# Mutating an antibody Fv against an HPF/RaiA family protein

A protein surface that mixes aromatic rings with acidic and basic side chains poses a double problem: a binder must cover the nonpolar groups without burying charges that have no partner. Here the surface is a largely helical site on an HPF/RaiA family ribosome-associated protein from Planctomycetota, and the binder is an antibody Fv.

Target sequence: MKLLVVGEKMRVRESLHDFVTRRLYFALGRFASQIERVTARVGDMNGPRGGVDKQCRIEVKLRGLETVVREARADDLEEAASRAAERVERGVARAVERSRHKRRRPGVSMAGPREPAMNGKEPKESNASALDSAES

Starting Fv: VH: QVQLQQSGAELVKPGASVKLSCKASGYDIEMAFIQWVKQRPGQGLEWIGEIFAAHDIINYNQKFKGKATLTVDTSSSTAYMQLSSLTSEDSAVYYCANLDSGRGYWGQGTTLTVSS VL: DVVMTQTPLSLPVSLGDQASISCRSSQSLLLSSGTSFLHWYLQKPGQSPKLLIYKASNRASGVPDRFSGSGSGTDFTLKISRVEAEDLGVYFCSQNKSPPFTFGGGTKLEIK

Co-folded model of the target and the binder:
Amino acid sequence: MKLLVVGEKMRVRESLHDFVTRRLYFALGRFASQIERVTARVGDMNGPRGGVDKQCRIEVKLRGLETVVREARADDLEEAASRAAERVERGVARAVERSRHKRRRPGVSMAGPREPAMNGKEPKESNASALDSAES
Amino acid sequence: QVQLQQSGAELVKPGASVKLSCKASGYDIEMAFIQWVKQRPGQGLEWIGEIFAAHDIINYNQKFKGKATLTVDTSSSTAYMQLSSLTSEDSAVYYCANLDSGRGYWGQGTTLTVSS
Amino acid sequence: DVVMTQTPLSLPVSLGDQASISCRSSQSLLLSSGTSFLHWYLQKPGQSPKLLIYKASNRASGVPDRFSGSGSGTDFTLKISRVEAEDLGVYFCSQNKSPPFTFGGGTKLEIK
């Protein structure tokens, strides 16, 4: 899978690039055969006004399936990226599982960035579905 | 499936260099973190460093800077670790691994013996 | 560097016993997302390590439910509810929050 890390109104330093790449690989590496491209966009939502919120938005283009887009906010970029990566992992796991062992659905029209900004955590969601659905 | 196949045991003299190999199958080796880990009997595990060729990432544990050199040959899907200026303290089992995938793939290990 | 301290170093048990292994890190492994980047491996005699538990509490594929991980931040525990002969070997905790990645010193689970 191709990984791309892009700054929005900011430069992505080497340390941040490496951190985001590692988190995305940890989250999505097991789905590499189903993923065409991953794009992580990092930025400061308030710009120079004091940097209240950092944001990361991750778009995963799946081969032959709907694109999964998730985002998160936090006090720093590494936390925002880690949260977004966990959210998109769950979204990708569900999309892959649905396509392998369930009745096919025409693409749900809600596949997009309509996830509200979520301050809640979702760290407890397991990736067991992804582990069980891999078949060579 | 992802598999990491390492080169066979090595017996070398002090002061020499050796190049250990780790052949990956089941994925593009350039699109993954490949880590190297040292294990001496009774001393546990030491992370040597990592390489992610597609993103130009190479990180070394400070203890192994100057000792270890990590490379990847994408055409052969093989990662390499060169160890230089060998001493008896370099005698160990060396693993290549993919520790960041959430599956924890390890090669079978290569035993290096440095003996005069 | 993050120092990983594992206790005990040796854990003699009878088959069927409960076993408990502790791992402490010198720095928090917790991100604000609530995830702790702490993993557990088992190395059986003559084998390479194999992943048991990732992110503190998630069992890897094929790992029996008698294995459980708990803890967050700096203090972590691996439990085996009923030790079987196949569980014998050396257990390691590890962290991959930031390089250099580090490992605990190991806990040898062995028969009394």
């Amino acid at each position: 899978m191709k990984l791309l890390v892009v700054g929005e109104k900011m430069r992505v330093r080497e340390s941040l690039h490496d951190f985001v790449t590692r988190r995305l690989y940890f989250a999505l590496g097991r789905f590499a055969s189903q993923i065409e491209r991953v794009t992580a966009r990092v930025g400061d939502m308030n710009g120079p006004r004091g940097g209240v919120d950092k944001q990361c938005r991750i778009e995963v283009k799946l081969r032959g399936l709907e694109t999964v887009v998730r985002e998160a906010r936090a006090d720093d970029l590494e936390e925002a990226a880690s949260r977004a990566a966990e959210r998109v992992e769950r979204g990708v796991a569900r999309a892959v599982e649905r396509s392998r062992h369930k009745r096919r659905r025409p693409g749900v029209s809600m596949a997009g960035p309509r996830e509200p900004a979520m301050n809640g955590k979702e760290p407890k969601e397991s990736n067991a579905s992804a582990l069980d659905s891999a078949e060579s | 499936q992802v598999q990491l196949q390492q080169s066979g045991a090595e017996l070398v003299k002090p002061g020499a260099s050796v190049k250990l190999s780790c052949k990956a199958s089941g994925y593009d080796i350039e699109m993954a973190f490949i880590q190297w880990v040292k294990q001496r009997p009774g001393q546990g595990l030491e992370w040597i460093g990592e390489i992610f060729a597609a993103h130009d990432i190479i990180n070394y544990n400070q203890k192994f800077k100057g000792k270890a050199t990590l490379t990847v040959d994408t055409s052969s899907s093989t990662a390499y670790m060169q160890l230089s200026s060998l001493t008896s303290e370099d005698s160990a089992v060396y693993y290549c691994a993919n520790l960041d995938s959430g599956r924890g793939y390890w090669g079978q290990g290569t035993t290096l013996t440095v003996s005069s | 560097d993050v120092v990983m301290t594992q206790t005990p170093l040796s854990l003699p048990v009878s088959l069927g016993d409960q076993a408990s292994i502790s791992c402490r890190s010198s720095q928090s492994l917790l991100l604000s997302s609530g995830t702790s980047f702490l993993h557990w491996y088992l190395q059986k005699p003559g084998q390479s390590p194999k992943l048991l538990i990732y992110k503190a509490s998630n069992r890897a594929s094929g790992v029996p439910d008698r294995f459980s991980g708990s803890g967050s931040g700096t203090d972590f525990t691996l439990k085996i509810s009923r030790v079987e002969a196949e569980d014998l070997g050396v257990y390691f905790c590890s962290q991959n929050k930031s390089p250099p990645f580090t490992f605990g010193g190991g806990t040898k689970l062995e028969i009394k």

Every structure and effect described here is predicted, and none rests on a binding measurement. Residues are numbered sequentially along each chain, not by an antibody convention. Each design is made from, and compared with, the best one so far, called the template.

## Heavy-chain S101D and light-chain S33D + F37Y

The starting Fv has no reliable pose, so no contacts can be assigned to heavy-chain Ser101 in CDR-H3 or light-chain Ser33 and Phe37 in CDR-L1. With two carboxylates and a phenolic hydroxyl added, predicted affinity decreases. The pose remains uncertain and offers no explanation.

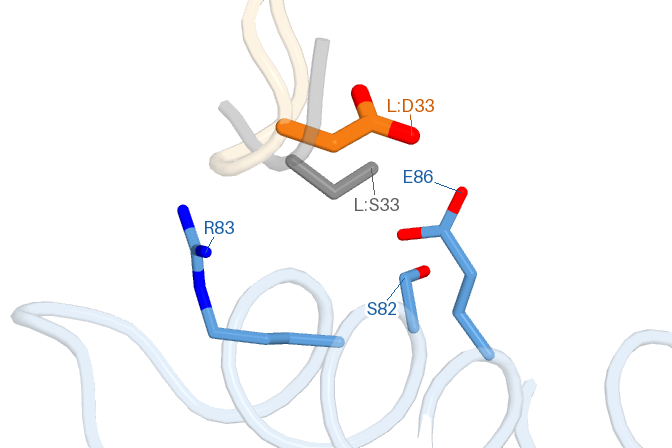
Light-chain S33D near target Ser82, Arg83 and Glu86, with the old side chain gray, the new one orange and target residues blue. In every panel, a dashed line is a polar contact in that particular model; only those that persist from model to model count as bonds in the text.

## Heavy-chain H55N and light-chain Y54D + F101Y

These mutations replace heavy-chain His55 in CDR-H2, light-chain framework Tyr54 and light-chain Phe101 in CDR-L3, whose partners are unknown. The design scores below the template. It too lacks a dependable pose, so the cost of these more polar side chains cannot be traced.

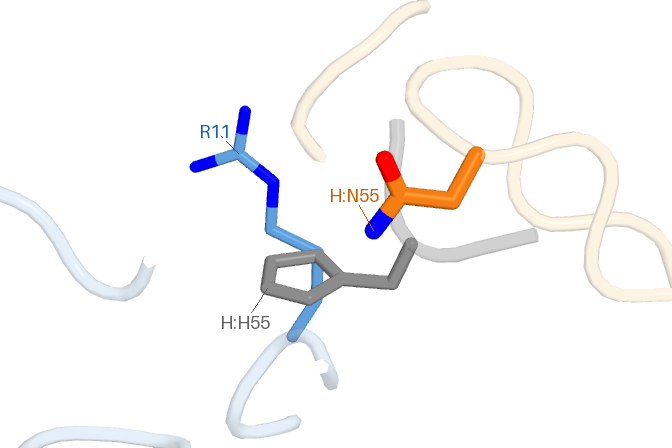
Heavy-chain H55N near target Arg11, with the old binder laid onto the new pose.

## Heavy-chain F33Y + F52W and light-chain F37W

Three phenylalanines without defined contacts, in CDR-H1, CDR-H2 and CDR-L1, become larger aromatics. Predicted binding is reduced. Enlarging all three rings together does not settle the Fv on the target.

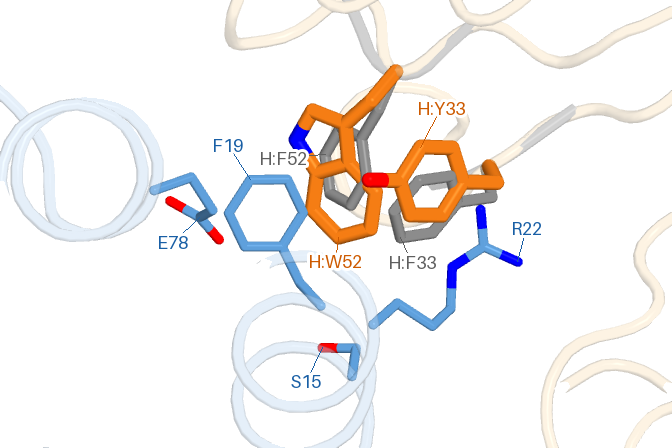
Heavy-chain F52W + F33Y near target Ser15, Phe19, Arg22 and Glu78, with the old binder laid onto the new pose.

## Heavy-chain E50P and light-chain S32E + F101P

Prolines replace heavy-chain Glu50 in CDR-H2 and light-chain Phe101, while light-chain Ser32 in CDR-L1 becomes acidic; none has an established partner. The result is a predicted loss. Proline may strain the backbone, but no trustworthy pose is available to test that idea.

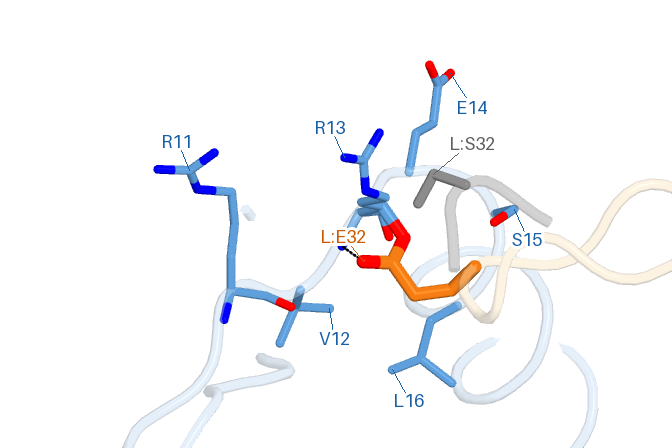
Light-chain S32E near target Arg11 through Leu16, with the old binder laid onto the new pose.

## Heavy-chain H55S + Y105L and light-chain F37W

Heavy-chain His55 and Tyr105, the latter in CDR-H3, become smaller, and light-chain Phe37 grows; their contacts are still undefined. Predicted affinity increases greatly, and this design becomes the template.

A pose now emerges. Light-chain Trp37 packs against target Arg23 and Phe26, plausibly because an indole suits both arginine and aromatic neighbours. Heavy-chain Ser55 only grazes target Leu3, His17 and Thr21, and heavy-chain Leu105 makes no consistent contact. F37W also occurred in an earlier predicted loss, so the credit belongs to the combination.

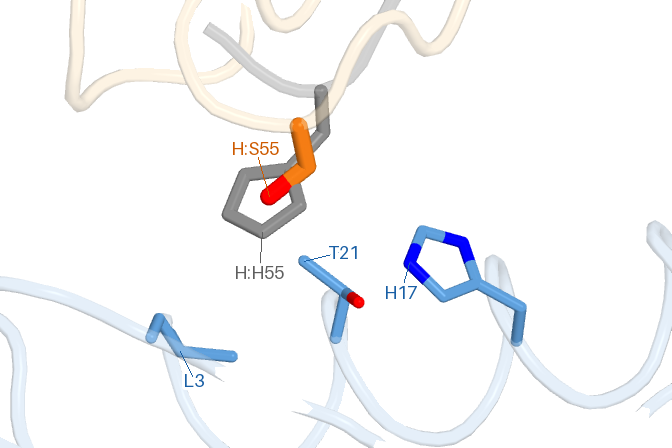
Heavy-chain H55S with target Leu3, His17 and Thr21.

## Light-chain L31V + P99G + F101I

Light-chain Leu31 in CDR-L1 rests on target Phe19. In CDR-L3, Phe101 packs against target Arg22, which Pro99 brushes. The modelled interface deteriorates sharply, and the pose becomes unreliable. Shorter side chains and a more flexible loop probably weaken the cover over these target residues.

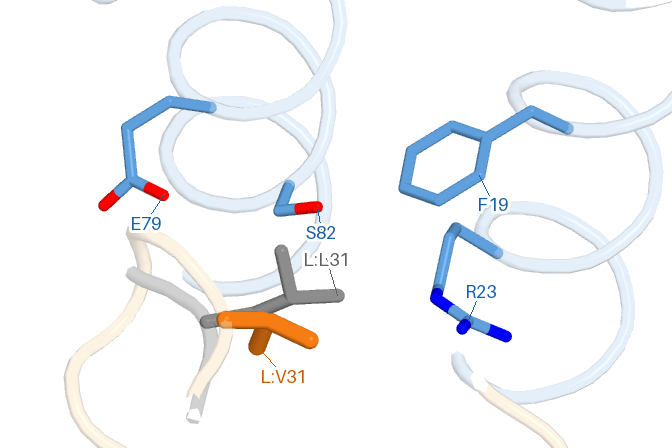
Light-chain L31V, laid onto the earlier pose, with target Phe19, Arg23, Glu79 and Ser82.

## Heavy-chain I57L and light-chain S32N + F101Y

Heavy-chain Ile57 in CDR-H2 covers target His17, Asp18 and Thr21. Light-chain Ser32 packs against target Ser82 and Arg83 and hydrogen-bonds to Glu86 and, through backbone, Glu79. Light-chain Phe101 lies against target Arg22. The design scores far below the template.

Of these target partners, the new leucine keeps only Asp18 and the asparagine only Glu79. Heavy-chain Asp100 also leaves target Tyr25. These losses apparently outweigh a new hydrogen bond from light-chain Tyr101 to target Arg22.

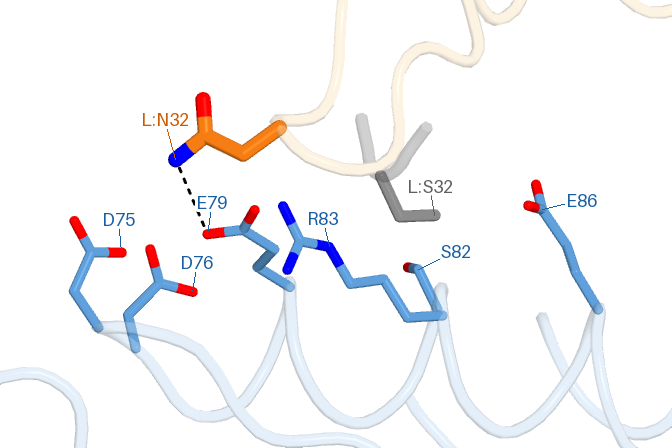
Light-chain S32N with target Asp75, Asp76, Glu79, Ser82, Arg83 and Glu86.

## Heavy-chain G102L and light-chain S33G + N96G

Heavy-chain Gly102 in CDR-H3 scarcely reaches target Phe26. Light-chain Ser33 hydrogen-bonds to target Glu86, and light-chain Asn96 in CDR-L3 makes a backbone hydrogen bond to target Arg23. Predicted binding is improved, and all three mutations are carried forward.

Heavy-chain Leu102 now packs on target Phe26, while the new glycines merely skim target Glu79 and Arg23. Covering the ring may be worth more than the lost hydrogen bonds, although no design isolates this effect.

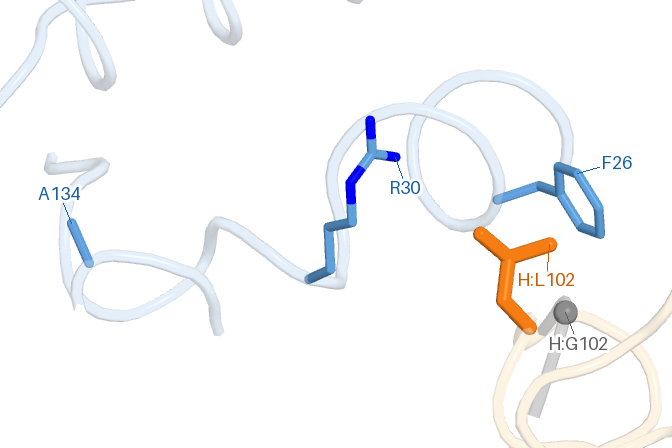
Heavy-chain G102L with target Phe26, Arg30 and Ala134.

## Heavy-chain F33Y + F52L and light-chain G96D

Heavy-chain Phe33 and Phe52 both pack against target Thr21 and Tyr25, with Phe33 also meeting Arg22 and Phe52 meeting Leu3. Light-chain Gly96 lightly touches target Arg23. A large predicted loss follows, leaving no dependable pose. The paired rings may fit too closely to accept these changes, though the added carboxylate could also contribute.

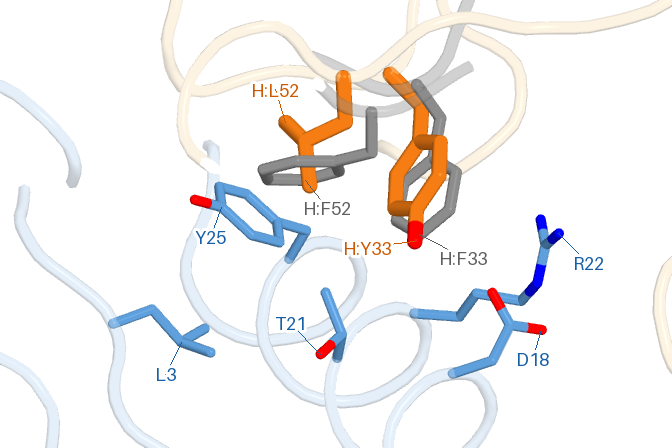
Heavy-chain F33Y + F52L with target Leu3, Asp18, Thr21, Arg22 and Tyr25.

## Light-chain L31F + K97R + P99V

In the light chain, Leu31 contacts target Phe19 and Ser82, Lys97 in CDR-L3 makes a backbone hydrogen bond to target Arg23, and Pro99 packs on target Arg22. Predicted binding is essentially unchanged, and the template stays.

In a shifted pose, light-chain Phe31 additionally reaches target Glu78 and Glu79, Arg97 preserves the backbone bond, and Val99 loosens from target Arg22. Light-chain Ser32 trades its hydrogen bond to target Glu86 for one to Glu79. Gains and losses seem to cancel.

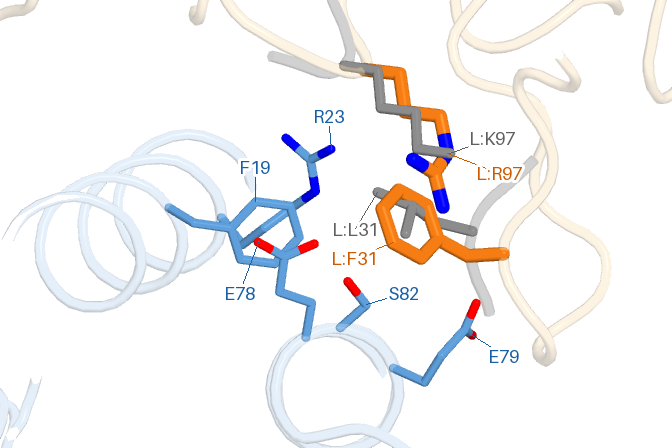
Light-chain L31F + K97R with target Phe19, Arg23, Glu78, Glu79 and Ser82.

## Heavy-chain F33G + F52S + L102G

Heavy-chain Phe33 and Phe52 flank target Thr21 and Tyr25, and Leu102 covers target Phe26. With all three cut back, predicted affinity decreases steeply and no reliable pose remains. Glycine and serine presumably leave too little nonpolar surface to hold the target helix.

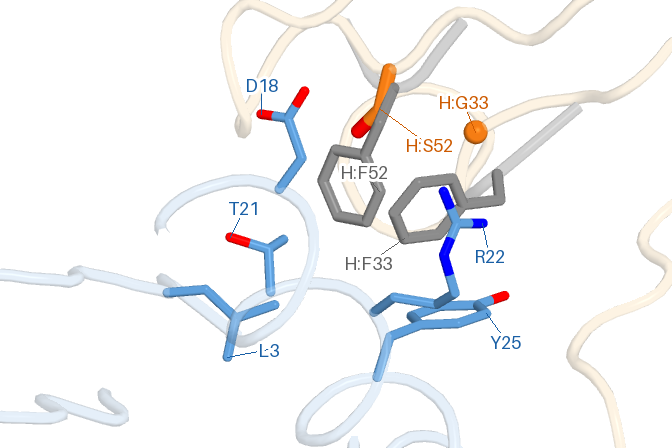
Heavy-chain F33G + F52S, laid onto the earlier pose, with target Leu3, Asp18, Thr21, Arg22 and Tyr25.

## Heavy-chain D100G and light-chain T35N + W37F

Heavy-chain Asp100 in CDR-H3 forms a salt bridge with target Arg22 and packs against it and Tyr25. Light-chain Thr35 in CDR-L1 hydrogen-bonds to target Glu86, and Trp37 spans target Arg23 and Phe26. The modelled interface deteriorates markedly.

The pose moves, and heavy-chain Gly100 makes a backbone hydrogen bond to the target's terminal Ser136 instead. Light-chain Asn35 hardly meets target Glu86, Phe37 retains only target Arg23, and Ser32 loses its backbone bond to target Glu79. Weakening both chains' anchors probably lets the Fv slip.

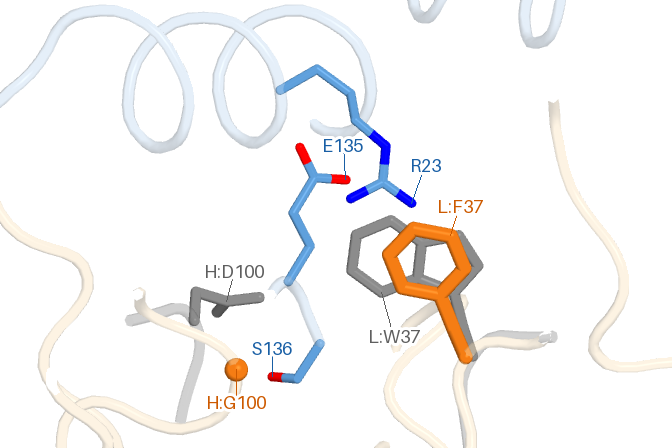
Heavy-chain D100G and light-chain W37F with target Arg23, Glu135 and Ser136, the old binder laid onto the new pose.

## Heavy-chain D100S + S101G and light-chain W37F

Heavy-chain Asp100 pairs with target Arg22, its neighbour Ser101 brushes target Tyr25 and Phe26, and light-chain Trp37 lies on target Arg23 and Phe26. Predicted binding is greatly reduced.

Heavy-chain Ser100 keeps the packing but cannot form the salt bridge, and Gly101 stays marginal. As the pose shifts, light-chain Phe37 contacts target Phe19 and Arg23 but misses Phe26. Light-chain Lys55 gains a salt bridge to target Glu86, while Ser32 and Lys97 lose hydrogen bonds. The carboxylate, the indole or both appear important, but they are again removed together.

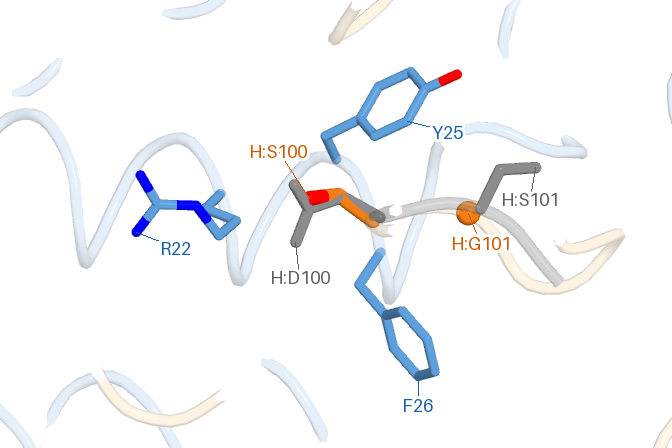
Heavy-chain D100S + S101G with target Arg22, Tyr25 and Phe26.

## Heavy-chain I57S and light-chain L31E + S32W

Heavy-chain Ile57 rests on target His17, Asp18 and Thr21, light-chain Leu31 on target Phe19 and Ser82, and light-chain Ser32 bonds to target Glu79 and Glu86. The design scores below the template.

Heavy-chain Ser57 hydrogen-bonds to target Glu14 and Asp18, light-chain Glu31 forms a salt bridge with target Arg23, and light-chain Trp32 packs on target Glu78, Glu79 and Ser82 without serine's bonds. The pose shifts, however, drawing heavy-chain Phe33, Phe52 and Asp100 off target Tyr25. Peripheral gains seem to come at the centre's expense.

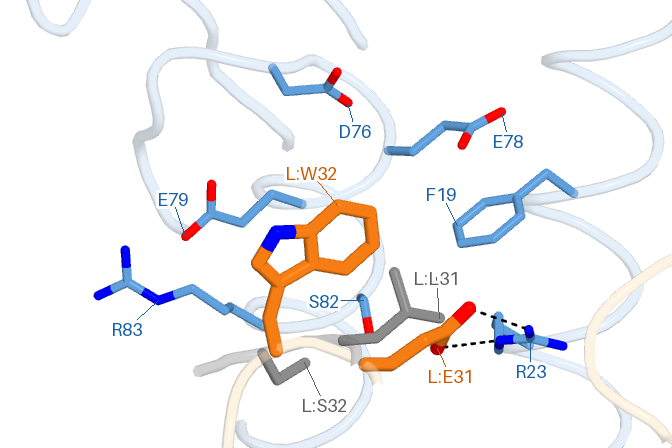
Light-chain S32W + L31E with target Phe19, Arg23, Asp76, Glu78, Glu79, Ser82 and Arg83.

## Heavy-chain F33Y + D100K and light-chain F101P

Heavy-chain Phe33 and Asp100 and light-chain Phe101 all converge on target Arg22, the first two also touching Tyr25. The outcome is a large predicted loss, with no credible pose. Lysine would probably repel the arginine, and proline removes a ring that shelters it.

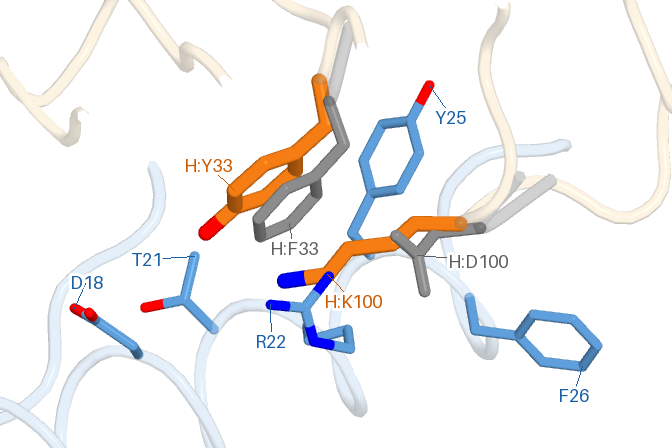
Heavy-chain D100K + F33Y, laid onto the earlier pose, with target Asp18, Thr21, Arg22, Tyr25 and Phe26.

## Heavy-chain L102E and light-chain L31Q + G33V

Heavy-chain Leu102 covers target Phe26, light-chain Leu31 packs on target Phe19 and Ser82, and light-chain Gly33 grazes target Glu79. The modelled interface improves, making this design the template.

Heavy-chain Glu102 still packs on target Phe26 and adds a salt bridge to Arg30, despite the like charge of nearby Glu89. Light-chain Gln31 keeps leucine's contacts and hydrogen-bonds to target Glu79, while Val33 just reaches target Arg83. Heavy-chain Asn59 loses a hydrogen bond to target Asp18. The likely advantage is that glutamate and glutamine pack with their methylenes while their tips find polar partners.

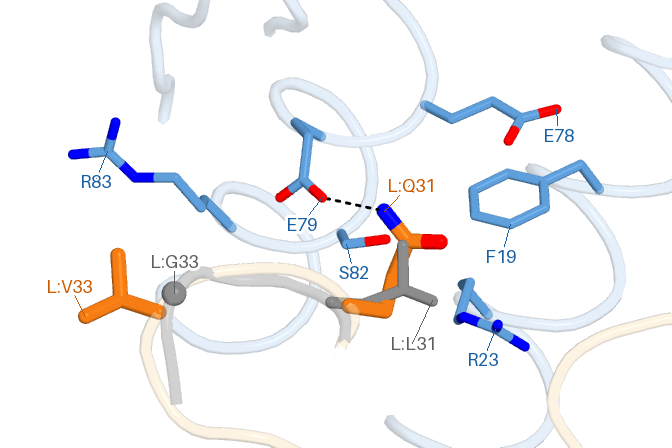
Light-chain L31Q + G33V with target Phe19, Arg23, Glu78, Glu79, Ser82 and Arg83.

## Heavy-chain M31F + L99P and light-chain Q31Y

Heavy-chain Met31 in CDR-H1 contacts target Met1, and Leu99 in CDR-H3 skims target Phe26. Light-chain Gln31 packs on target Phe19 and Ser82 and bonds to Glu79. Predicted affinity decreases.

Heavy-chain Phe31 adds target Lys2 and Pro99 meets target Tyr25, while light-chain Tyr31 contacts target Phe19 and Glu78 without the hydrogen bond. In the shifted pose, heavy-chain Asn59 and Ser101 gain hydrogen bonds, but Phe52 exchanges target Tyr25 for Leu3 and Asp100 loses its salt bridge to target Arg22. These central losses probably dominate.

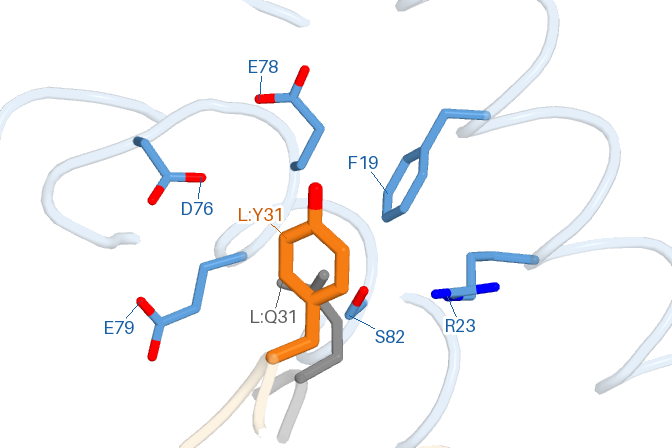
Light-chain Q31Y with target Phe19, Arg23, Asp76, Glu78, Glu79 and Ser82.

## What the predictions favor

The best design carries heavy-chain H55S + G102E + Y105L and light-chain L31Q + S33V + F37W + N96G. It scores far above the starting Fv, with a confidently modelled interface.

Final Fv: VH: QVQLQQSGAELVKPGASVKLSCKASGYDIEMAFIQWVKQRPGQGLEWIGEIFAASDIINYNQKFKGKATLTVDTSSSTAYMQLSSLTSEDSAVYYCANLDSERGLWGQGTTLTVSS VL: DVVMTQTPLSLPVSLGDQASISCRSSQSLLQSVGTSWLHWYLQKPGQSPKLLIYKASNRASGVPDRFSGSGSGTDFTLKISRVEAEDLGVYFCSQGKSPPFTFGGGTKLEIK

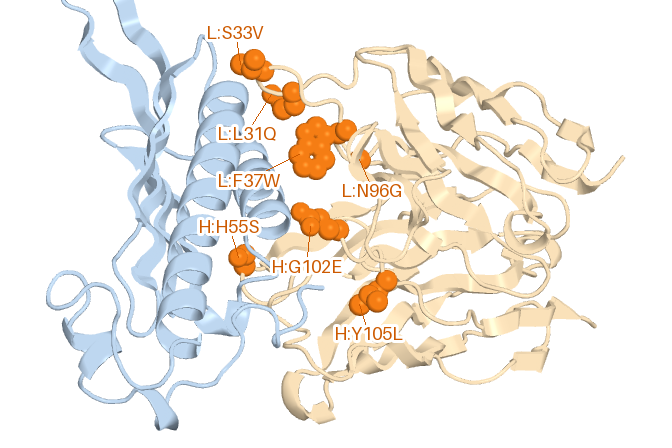
The final complex, with the target pale blue, the binder pale orange and side chains that differ from the start as orange spheres.

Because mutations come in groups, the preferences at single positions remain inferences. At the centre, the predictions favor surrounding target Arg22 with acids, heavy-chain Glu50 and Asp100, and with rings, heavy-chain Phe33 and light-chain Pro99 and Phe101. Target Thr21 and Tyr25 suit the phenylalanines at heavy-chain 33 and 52, supported by nonpolar Ile57 beside the threonine and hydrogen-bonding Asn98 at the tyrosine. Target Arg23 and Phe26 suit a broad aromatic, light-chain Trp37, with light-chain Tyr54 and Lys55 also covering the phenylalanine.

At the edges, the models favor side chains that both pack and pair: heavy-chain Glu102 between target Phe26 and Arg30, and light-chain Gln31 between target Phe19 and Glu79. Small hydroxyl-bearing residues, light-chain Ser32 and Thr35, suit target Glu86. The predictions disfavor shrinking the central rings, removing or reversing the charge at heavy-chain 100, and adding peripheral contacts that pull the Fv away from target Arg22 and Tyr25.